# Reading an antibody interface on beta-L-arabinobiosidase

The starting design is an antibody Fv that lies across strands and loops of beta-L-arabinobiosidase (hypBA2) from Bifidobacterium longum subsp. longum.

Target sequence, possibly a single domain: TNVDSASKSTTNVAKDADVTGTTYAEKDTNYPAKNAVDGKTVMESFWGTKGSENKTDTLNIKFKDGKQKIDDIRLYFYQSSSSQTISGYAEPANYKLEYQKDDGTWAPIADQVRTPNYAGANYNRIQFTPVETTTIRVTFTPQAGMAVGVKEIEAYNT

Starting design: VH: QVQLVQSGAEVKKPGASVKVSCKAFGYTFTGHALHWVRQAPGQGLEWVGWINPNSGDTYYAQKFQGRVTMTRDTSISTAYMELSRLRSDDTAVYYCARVRWGYDAFDIWGQGTMVTVSS VL: DIQMTQSPSSVSASVGDRVTIACRASESISSYLNWYQQRPGKAPQLLIYAASRLQSGVPSRFSGSGSGTDFTLTINSLQPEDFATYYCQQSWYYPWTFGGGTKLEIK

Computed backbone of the complex, before any changes:
Amino acid sequence: TNVDSASKSTTNVAKDADVTGTTYAEKDTNYPAKNAVDGKTVMESFWGTKGSENKTDTLNIKFKDGKQKIDDIRLYFYQSSSSQTISGYAEPANYKLEYQKDDGTWAPIADQVRTPNYAGANYNRIQFTPVETTTIRVTFTPQAGMAVGVKEIEAYNT
Amino acid sequence: QVQLVQSGAEVKKPGASVKVSCKAFGYTFTGHALHWVRQAPGQGLEWVGWINPNSGDTYYAQKFQGRVTMTRDTSISTAYMELSRLRSDDTAVYYCARVRWGYDAFDIWGQGTMVTVSS
Amino acid sequence: DIQMTQSPSSVSASVGDRVTIACRASESISSYLNWYQQRPGKAPQLLIYAASRLQSGVPSRFSGSGSGTDFTLTINSLQPEDFATYYCQQSWYYPWTFGGGTKLEIK
């Protein structure tokens, strides 16, 4: 059945978001955190954690236009191929998706339906019970011996 | 209706291997990670690792790396955990458990399989 | 590894009492804290997930609170079936780890 999608279904509210608070954001100037919110899903524009000594790294997304209602997040991972000079990247072993509550604390996003269920090598769609928030964050646990590359994170009200 | 049913108790000598099975009922087997958790007699719970039943990918706790192998047979909705080079401190009840996506909580547990390792 | 410290290790209480069990993580785990009940001879059962959300079918006398490192399970108006061992568990980072347990006994 059709939802009333005419109101907000085509607007990616994560585009050009403030990524301050992202871990390992500024240590690799070729793959900085802003690449995850620049609206590009091409392989040259990703946030990369290669070289990070953190057990996990967190991408922090504060929406440009303040509090937004969202129910749909899309994650695009970078995966190294055997023919590429940019090596050592694979989808994470796990990712945690959270929103910031009005009191400043964090909560897991409720009732997630992930497509695919595990982190897919490229495209991942996460649908959930709508939340109203200024900020989301995603915390990534890498596969052993690998780093995480995020080409883009998008957020929608569908 | 949703349940995980495990194989029966095992008695093993040190140095042997054990393979425990976990059969899923009432849900799409490949749609959820299956984890293994053990509990020594009178003790708390210890996480062993997980298998993605769809891909066969695994993730093991470092303590068990090199001694544990998790596999599955999707045609019969069954996961397996094999632990090798057994020692007396591997004596425990071994549980399989299903993970709920997004919250990462064990929402369904098998009944447990007692593995006793004694010389 | 993230250490989970549960207190008390045991508590004696009467039917109708209110009991509070504490769980502390050695580093922040956000709200990725789960509570399980284990009756003697049985597998654990999920009570609370995401620190405060009640699993389907669990009576409303159970509640959870906390975030970061300090978490609490509260049982209001204890019933005879509530006498069991309770475990907290973090699912923030591998290995996923459990508290040492709290045995709740009838007084």

Numbering runs sequentially along each chain, without an antibody scheme. The light chain covers target K96, E98 and P108 and reaches K55 and T56. The heavy chain gathers around target N117 and Y118, with its CDR-H3 extending to target A110 and D111.

All structures and outcomes here are computed, with no affinity measurements behind them. Each round mutates the parent sequence, meaning the best design so far, and is compared with it.

## CDR-H2 and the light-chain aromatics

Round 1 combines heavy D57->N and Y59->N, and predicted affinity is about the same. Heavy N57 grazes target Q143, where the aspartate had no steady partner, while position 59 loses its contact with target A93. That contact may be dispensable. Neither mutation is kept.

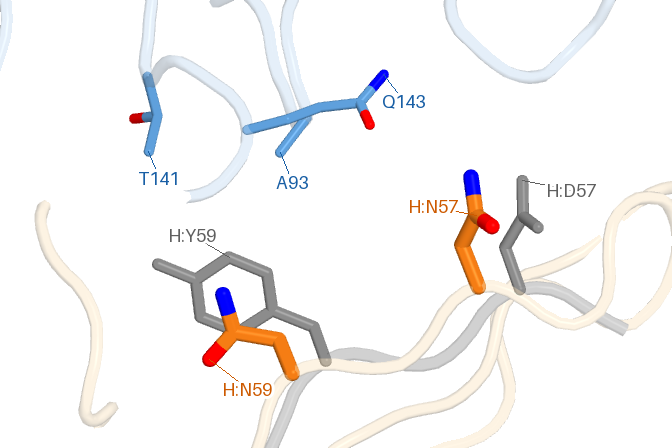
Heavy D57->N and Y59->N near target A93, T141 and Q143, with old side chains gray, new ones orange and target residues blue. Here and below, any dashes link polar atoms that lie close in one sampled model; the text goes by what most predictions agree on, which may be fewer bonds.

Round 2 makes light Y32->S, and predicted affinity is far lower. This CDR-L1 tyrosine lies against target K96, E98 and P108, a span that serine is probably too small to cover. The mutant cannot be placed reliably on the target, so its contacts are unknown. The tyrosine stays.

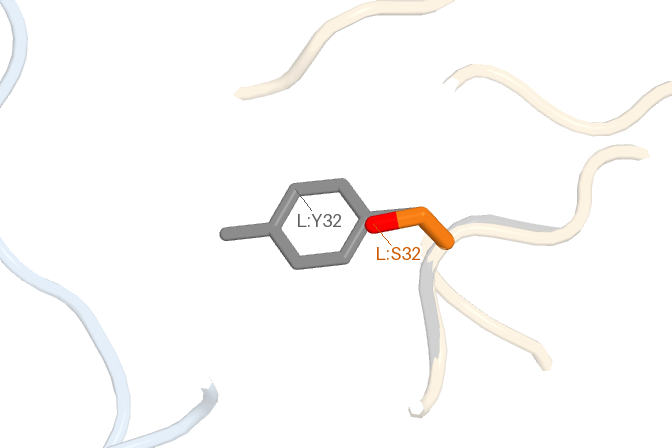
Light Y32->S, with the old binder laid onto the new pose and no target residue near enough to draw.

Round 3 pairs heavy D57->N with light W96->Y, giving higher predicted affinity. Neither old residue has a steady contact. Now heavy N57 brushes target Y118, and light Y96 in CDR-L3 hydrogen-bonds to target K96. Heavy N52 and N54 also gain hydrogen bonds to target N117, while some packing against target Y118 is lost. A hydroxyl plausibly suits the lysine's polar surroundings, but neither mutation is tested alone. Both enter the parent sequence.

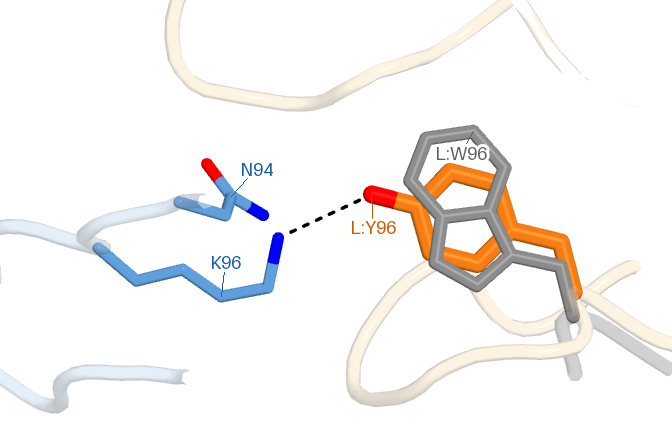
Light W96->Y beside target N94 and K96.

## The heavy-chain loops and the CDR-L3 edge

Round 4 tries heavy G102->A, leaving predicted affinity essentially unchanged. The CDR-H3 glycine skims target P108, Q112 and R114, whereas alanine's methyl group rests against target Q112. Heavy-chain hydrogen bonds to target N117 give way to contacts with target Y118, perhaps an even exchange. Glycine is retained.

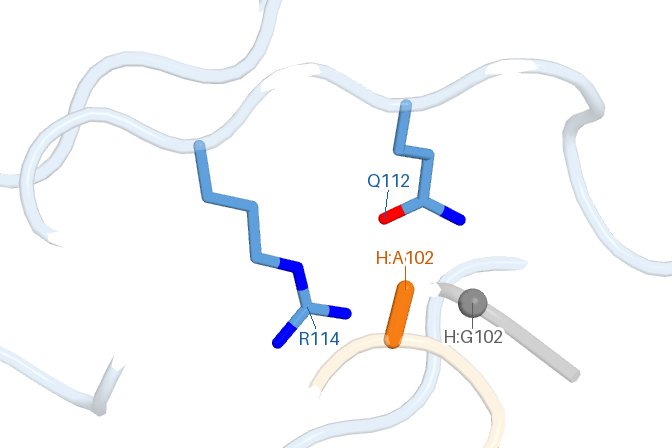
Heavy G102->A beside target Q112 and R114.

With heavy Y59->I, heavy R100->Y and light Y93->T in round 5, predicted affinity holds level. Heavy I59 keeps only a faint contact with target A93, and heavy Y100 loses the arginine's marginal contact with target D111. Light T93 hardly reaches target K55 and T56, which the tyrosine covered. New contacts elsewhere, including a hydrogen bond from heavy N57 to target Q143, may compensate. The parent sequence stands.

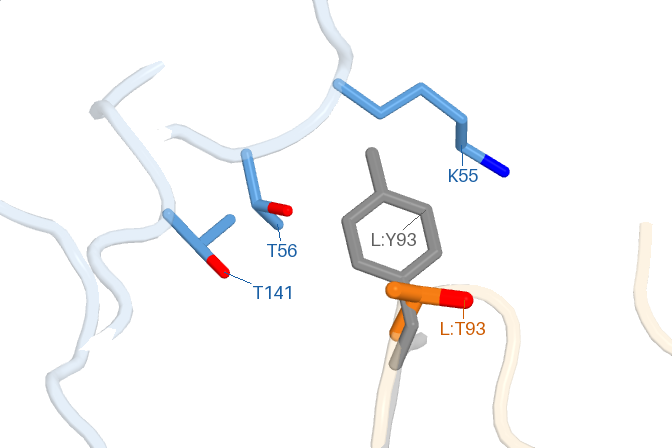
Light Y93->T, one of round 5's mutations, near target K55, T56 and T141.

Round 6 brings together heavy A33->S, heavy Y59->N and light Y93->T, with no clear change in predicted affinity. Heavy position 33 in CDR-H1 has no steady partner as either alanine or serine. Removing the tyrosines loses or loosens their contacts, although heavy W50 takes over against target A93. Nothing carries forward.

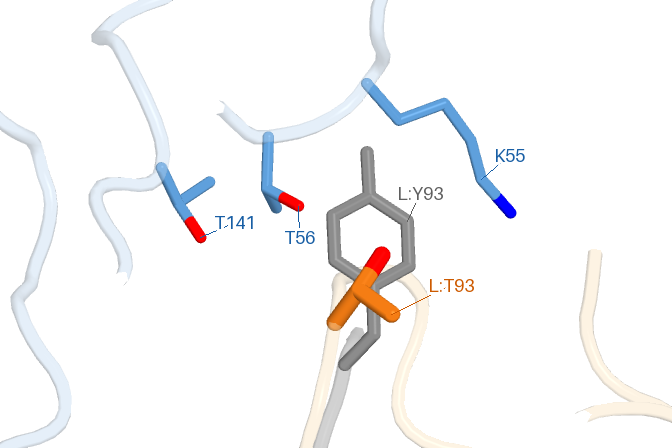
Light Y93->T in round 6, with target K55, T56 and T141.

Round 7 tests light Y93->T alone, and predicted affinity again stays put. The shorter side chain draws back from target K55 and T56. Target K55 loses a salt bridge with light E27 but gains a hydrogen bond to the backbone of light Y94. The ring at light 93 appears optional, though it remains in the parent sequence.

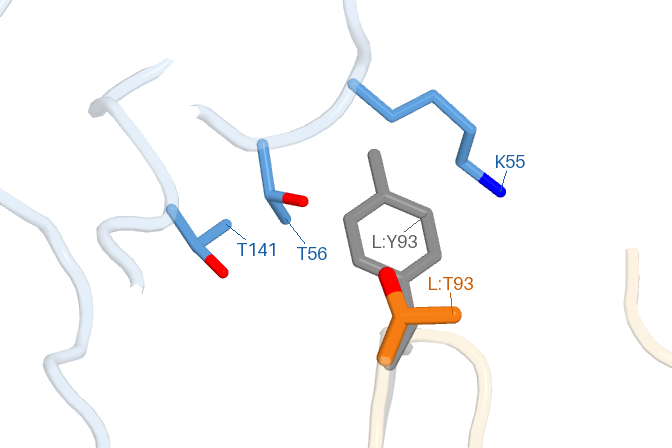
The single mutation light Y93->T near target K55, T56 and T141.

Round 8 joins heavy W101->E to light Y93->T, and predicted affinity is higher. Heavy E101 in CDR-H3 lies against target N117, as the tryptophan did, while light T93 again only grazes target K55 and T56. Heavy T30 and N52 shift from target N117 to Y118.

Since the threonine alone is neutral on the same parent sequence, the comparison points to the glutamate, at least in this pairing. A smaller, polar residue may let the neighboring loops settle differently, but its own contacts do not explain the gain. Both mutations are kept.

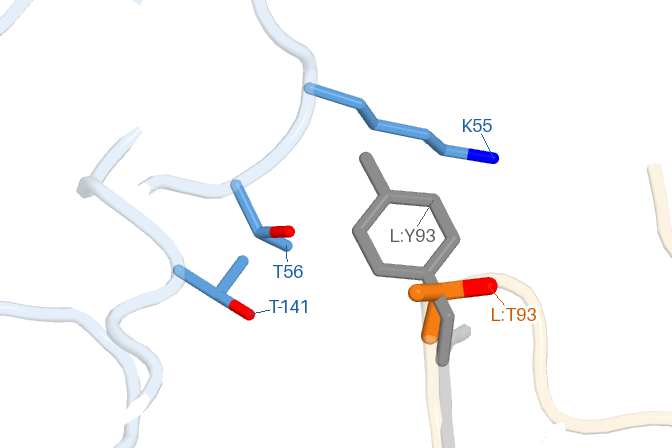
Light Y93->T in round 8, shown with target K55, T56 and T141.

## Around target N117, Y118 and P108

Round 9 makes heavy N54->W, heavy E101->W and light Y32->V; predicted affinity is far lower. Heavy W54 preserves the asparagine's hydrogen bonding and packing with target Y118, and heavy W101 adds contacts with target V113 and R114. Light V32, however, scarcely meets target K96 and P108, and loses both the contact with target E98 and a hydrogen bond to the target L97 backbone. Round 2 makes the missing tyrosine a likely cause, though the other mutations may contribute. All are discarded.

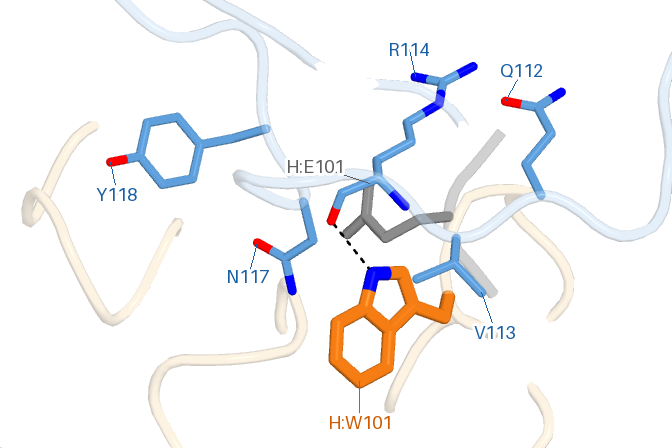
Heavy E101->W among target Q112, V113, R114, N117 and Y118.

Heavy Y59->N, heavy E101->W and light T93->Y give lower predicted affinity in round 10. Light Y93 covers target K55, T56 and T141, heavy W101 still meets target N117, and heavy N59 retreats from target A93. Heavy T30 and N54 switch their hydrogen bonds from target Y118 back to N117. This largely reverses round 8 and is consistent with a preference for heavy E101. The parent sequence is unchanged.

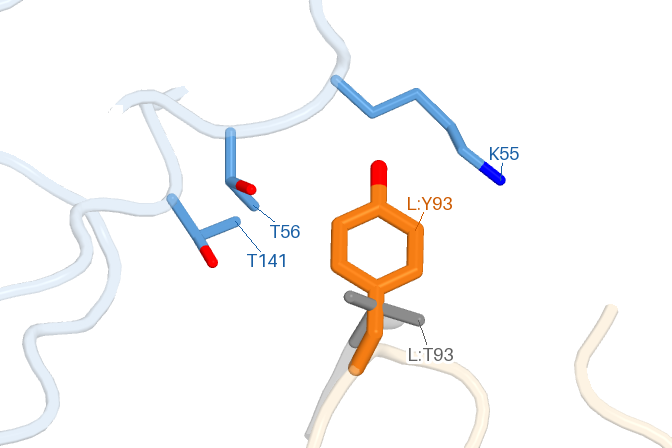
Light T93->Y beside target K55, T56 and T141.

Round 11 introduces heavy Y59->N, R100->W and G102->A, and predicted affinity is much as before. Heavy W100 hydrogen-bonds to the target Q112 backbone, where arginine had no steady contact, and heavy A102 fits more closely than glycine against target Q112 and R114. Weaker contact from heavy N59 to target A93, and the loss of heavy Y103's contact with target P108, may offset these gains. None is adopted.

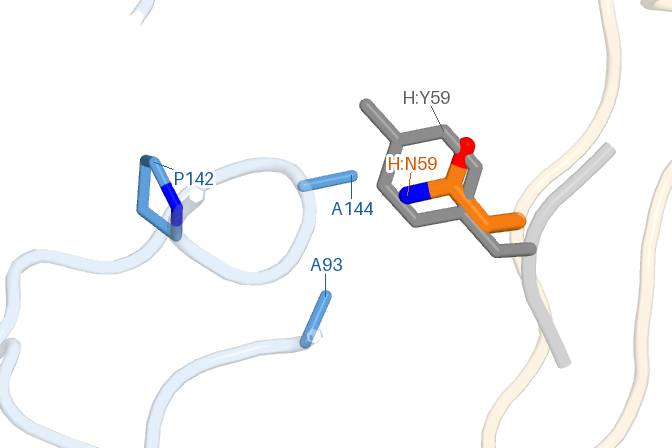
Heavy Y59->N near target A93, P142 and A144.

Round 12 combines heavy G31->S, heavy A33->F and light R53->W, for slightly higher predicted affinity. Heavy S31 keeps glycine's backbone hydrogen bond to target N117. Heavy F33 leans on target Y118, which alanine hardly reached, although heavy N54 lets go of it. In CDR-L2, light W53 spreads over target P108, I109 and A110, where arginine met only the last. Both aromatics plausibly suit these largely nonpolar surfaces, but their effects are not separated. All three mutations carry forward.

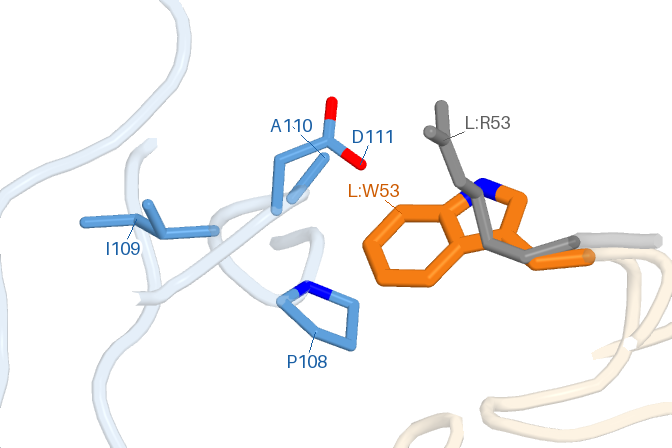
Light R53->W beside target P108, I109, A110 and D111.

## CDR-L3 over the target strands

Round 13 makes light Y94->A, and predicted affinity hardly moves. The tyrosine contacts target A93 and T141 and hydrogen-bonds to target N94 and K55; alanine merely brushes the lysine. Heavy F33 and W50 pick up target A93 and T141 respectively, which may cushion the loss. The mutation is dropped.

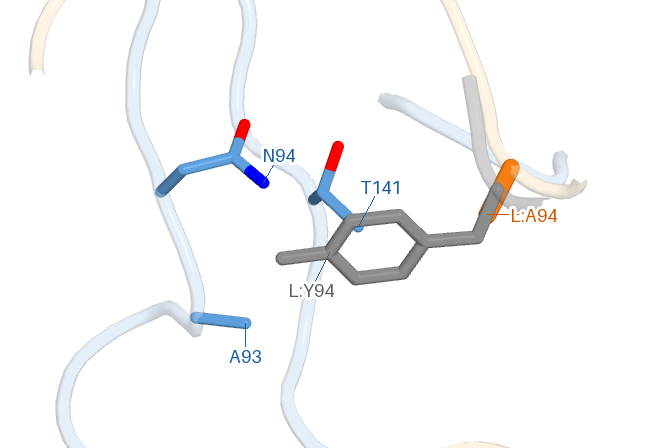
Light Y94->A near target A93, N94 and T141.

Round 14 pairs heavy S31->E with light W92->Q, and predicted affinity is similar to that of the parent sequence. Heavy position 31 still bonds to target N117 through its backbone, which needs no particular side chain. Light Q92 trades tryptophan's packing against target K96 and T139, and its backbone bond to that lysine, for glancing contacts. The contacts do not clearly explain this tolerance. Neither mutation is retained.

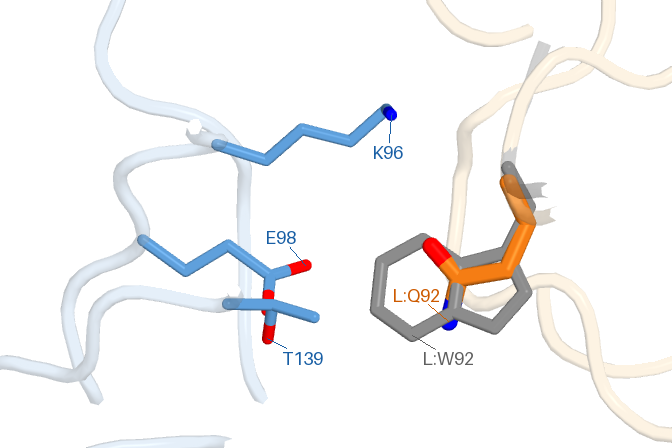
Light W92->Q near target K96, E98 and T139.

## The whole interface

The best design comes from round 12, with far higher predicted affinity than the start and a confidently modelled interface. It carries heavy G31->S, A33->F, D57->N and W101->E, plus light R53->W, Y93->T and W96->Y.

Final design: VH: QVQLVQSGAEVKKPGASVKVSCKAFGYTFTSHFLHWVRQAPGQGLEWVGWINPNSGNTYYAQKFQGRVTMTRDTSISTAYMELSRLRSDDTAVYYCARVREGYDAFDIWGQGTMVTVSS VL: DIQMTQSPSSVSASVGDRVTIACRASESISSYLNWYQQRPGKAPQLLIYAASWLQSGVPSRFSGSGSGTDFTLTINSLQPEDFATYYCQQSWTYPYTFGGGTKLEIK

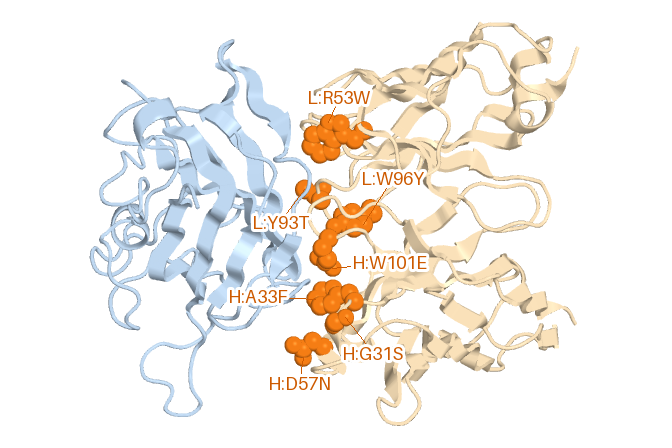
The final complex, with the target pale blue, the binder pale orange and side chains that differ from the start as orange spheres.

The predictions favor, above all, keeping tyrosine at light 32, spanning target K96, E98 and P108. They favor glutamate over tryptophan at heavy 101, beside target N117 and Y118, at least alongside light T93. Polar light Y96 and heavy N57 are supported as a pair, and in the final model they hydrogen-bond to target N94 and Q143 respectively. Aromatics at heavy 33, against target Y118, and light 53, over target P108 to A110, belong to a set with a slight benefit.

Heavy 59 and light 92 to 94 tolerate the smaller residues tried in at least some combinations. The predictions argue against shrinking light Y32, and against adding bulk to CDR-H3 merely to gain contacts, since no round that enlarges that loop's side chains raises predicted affinity.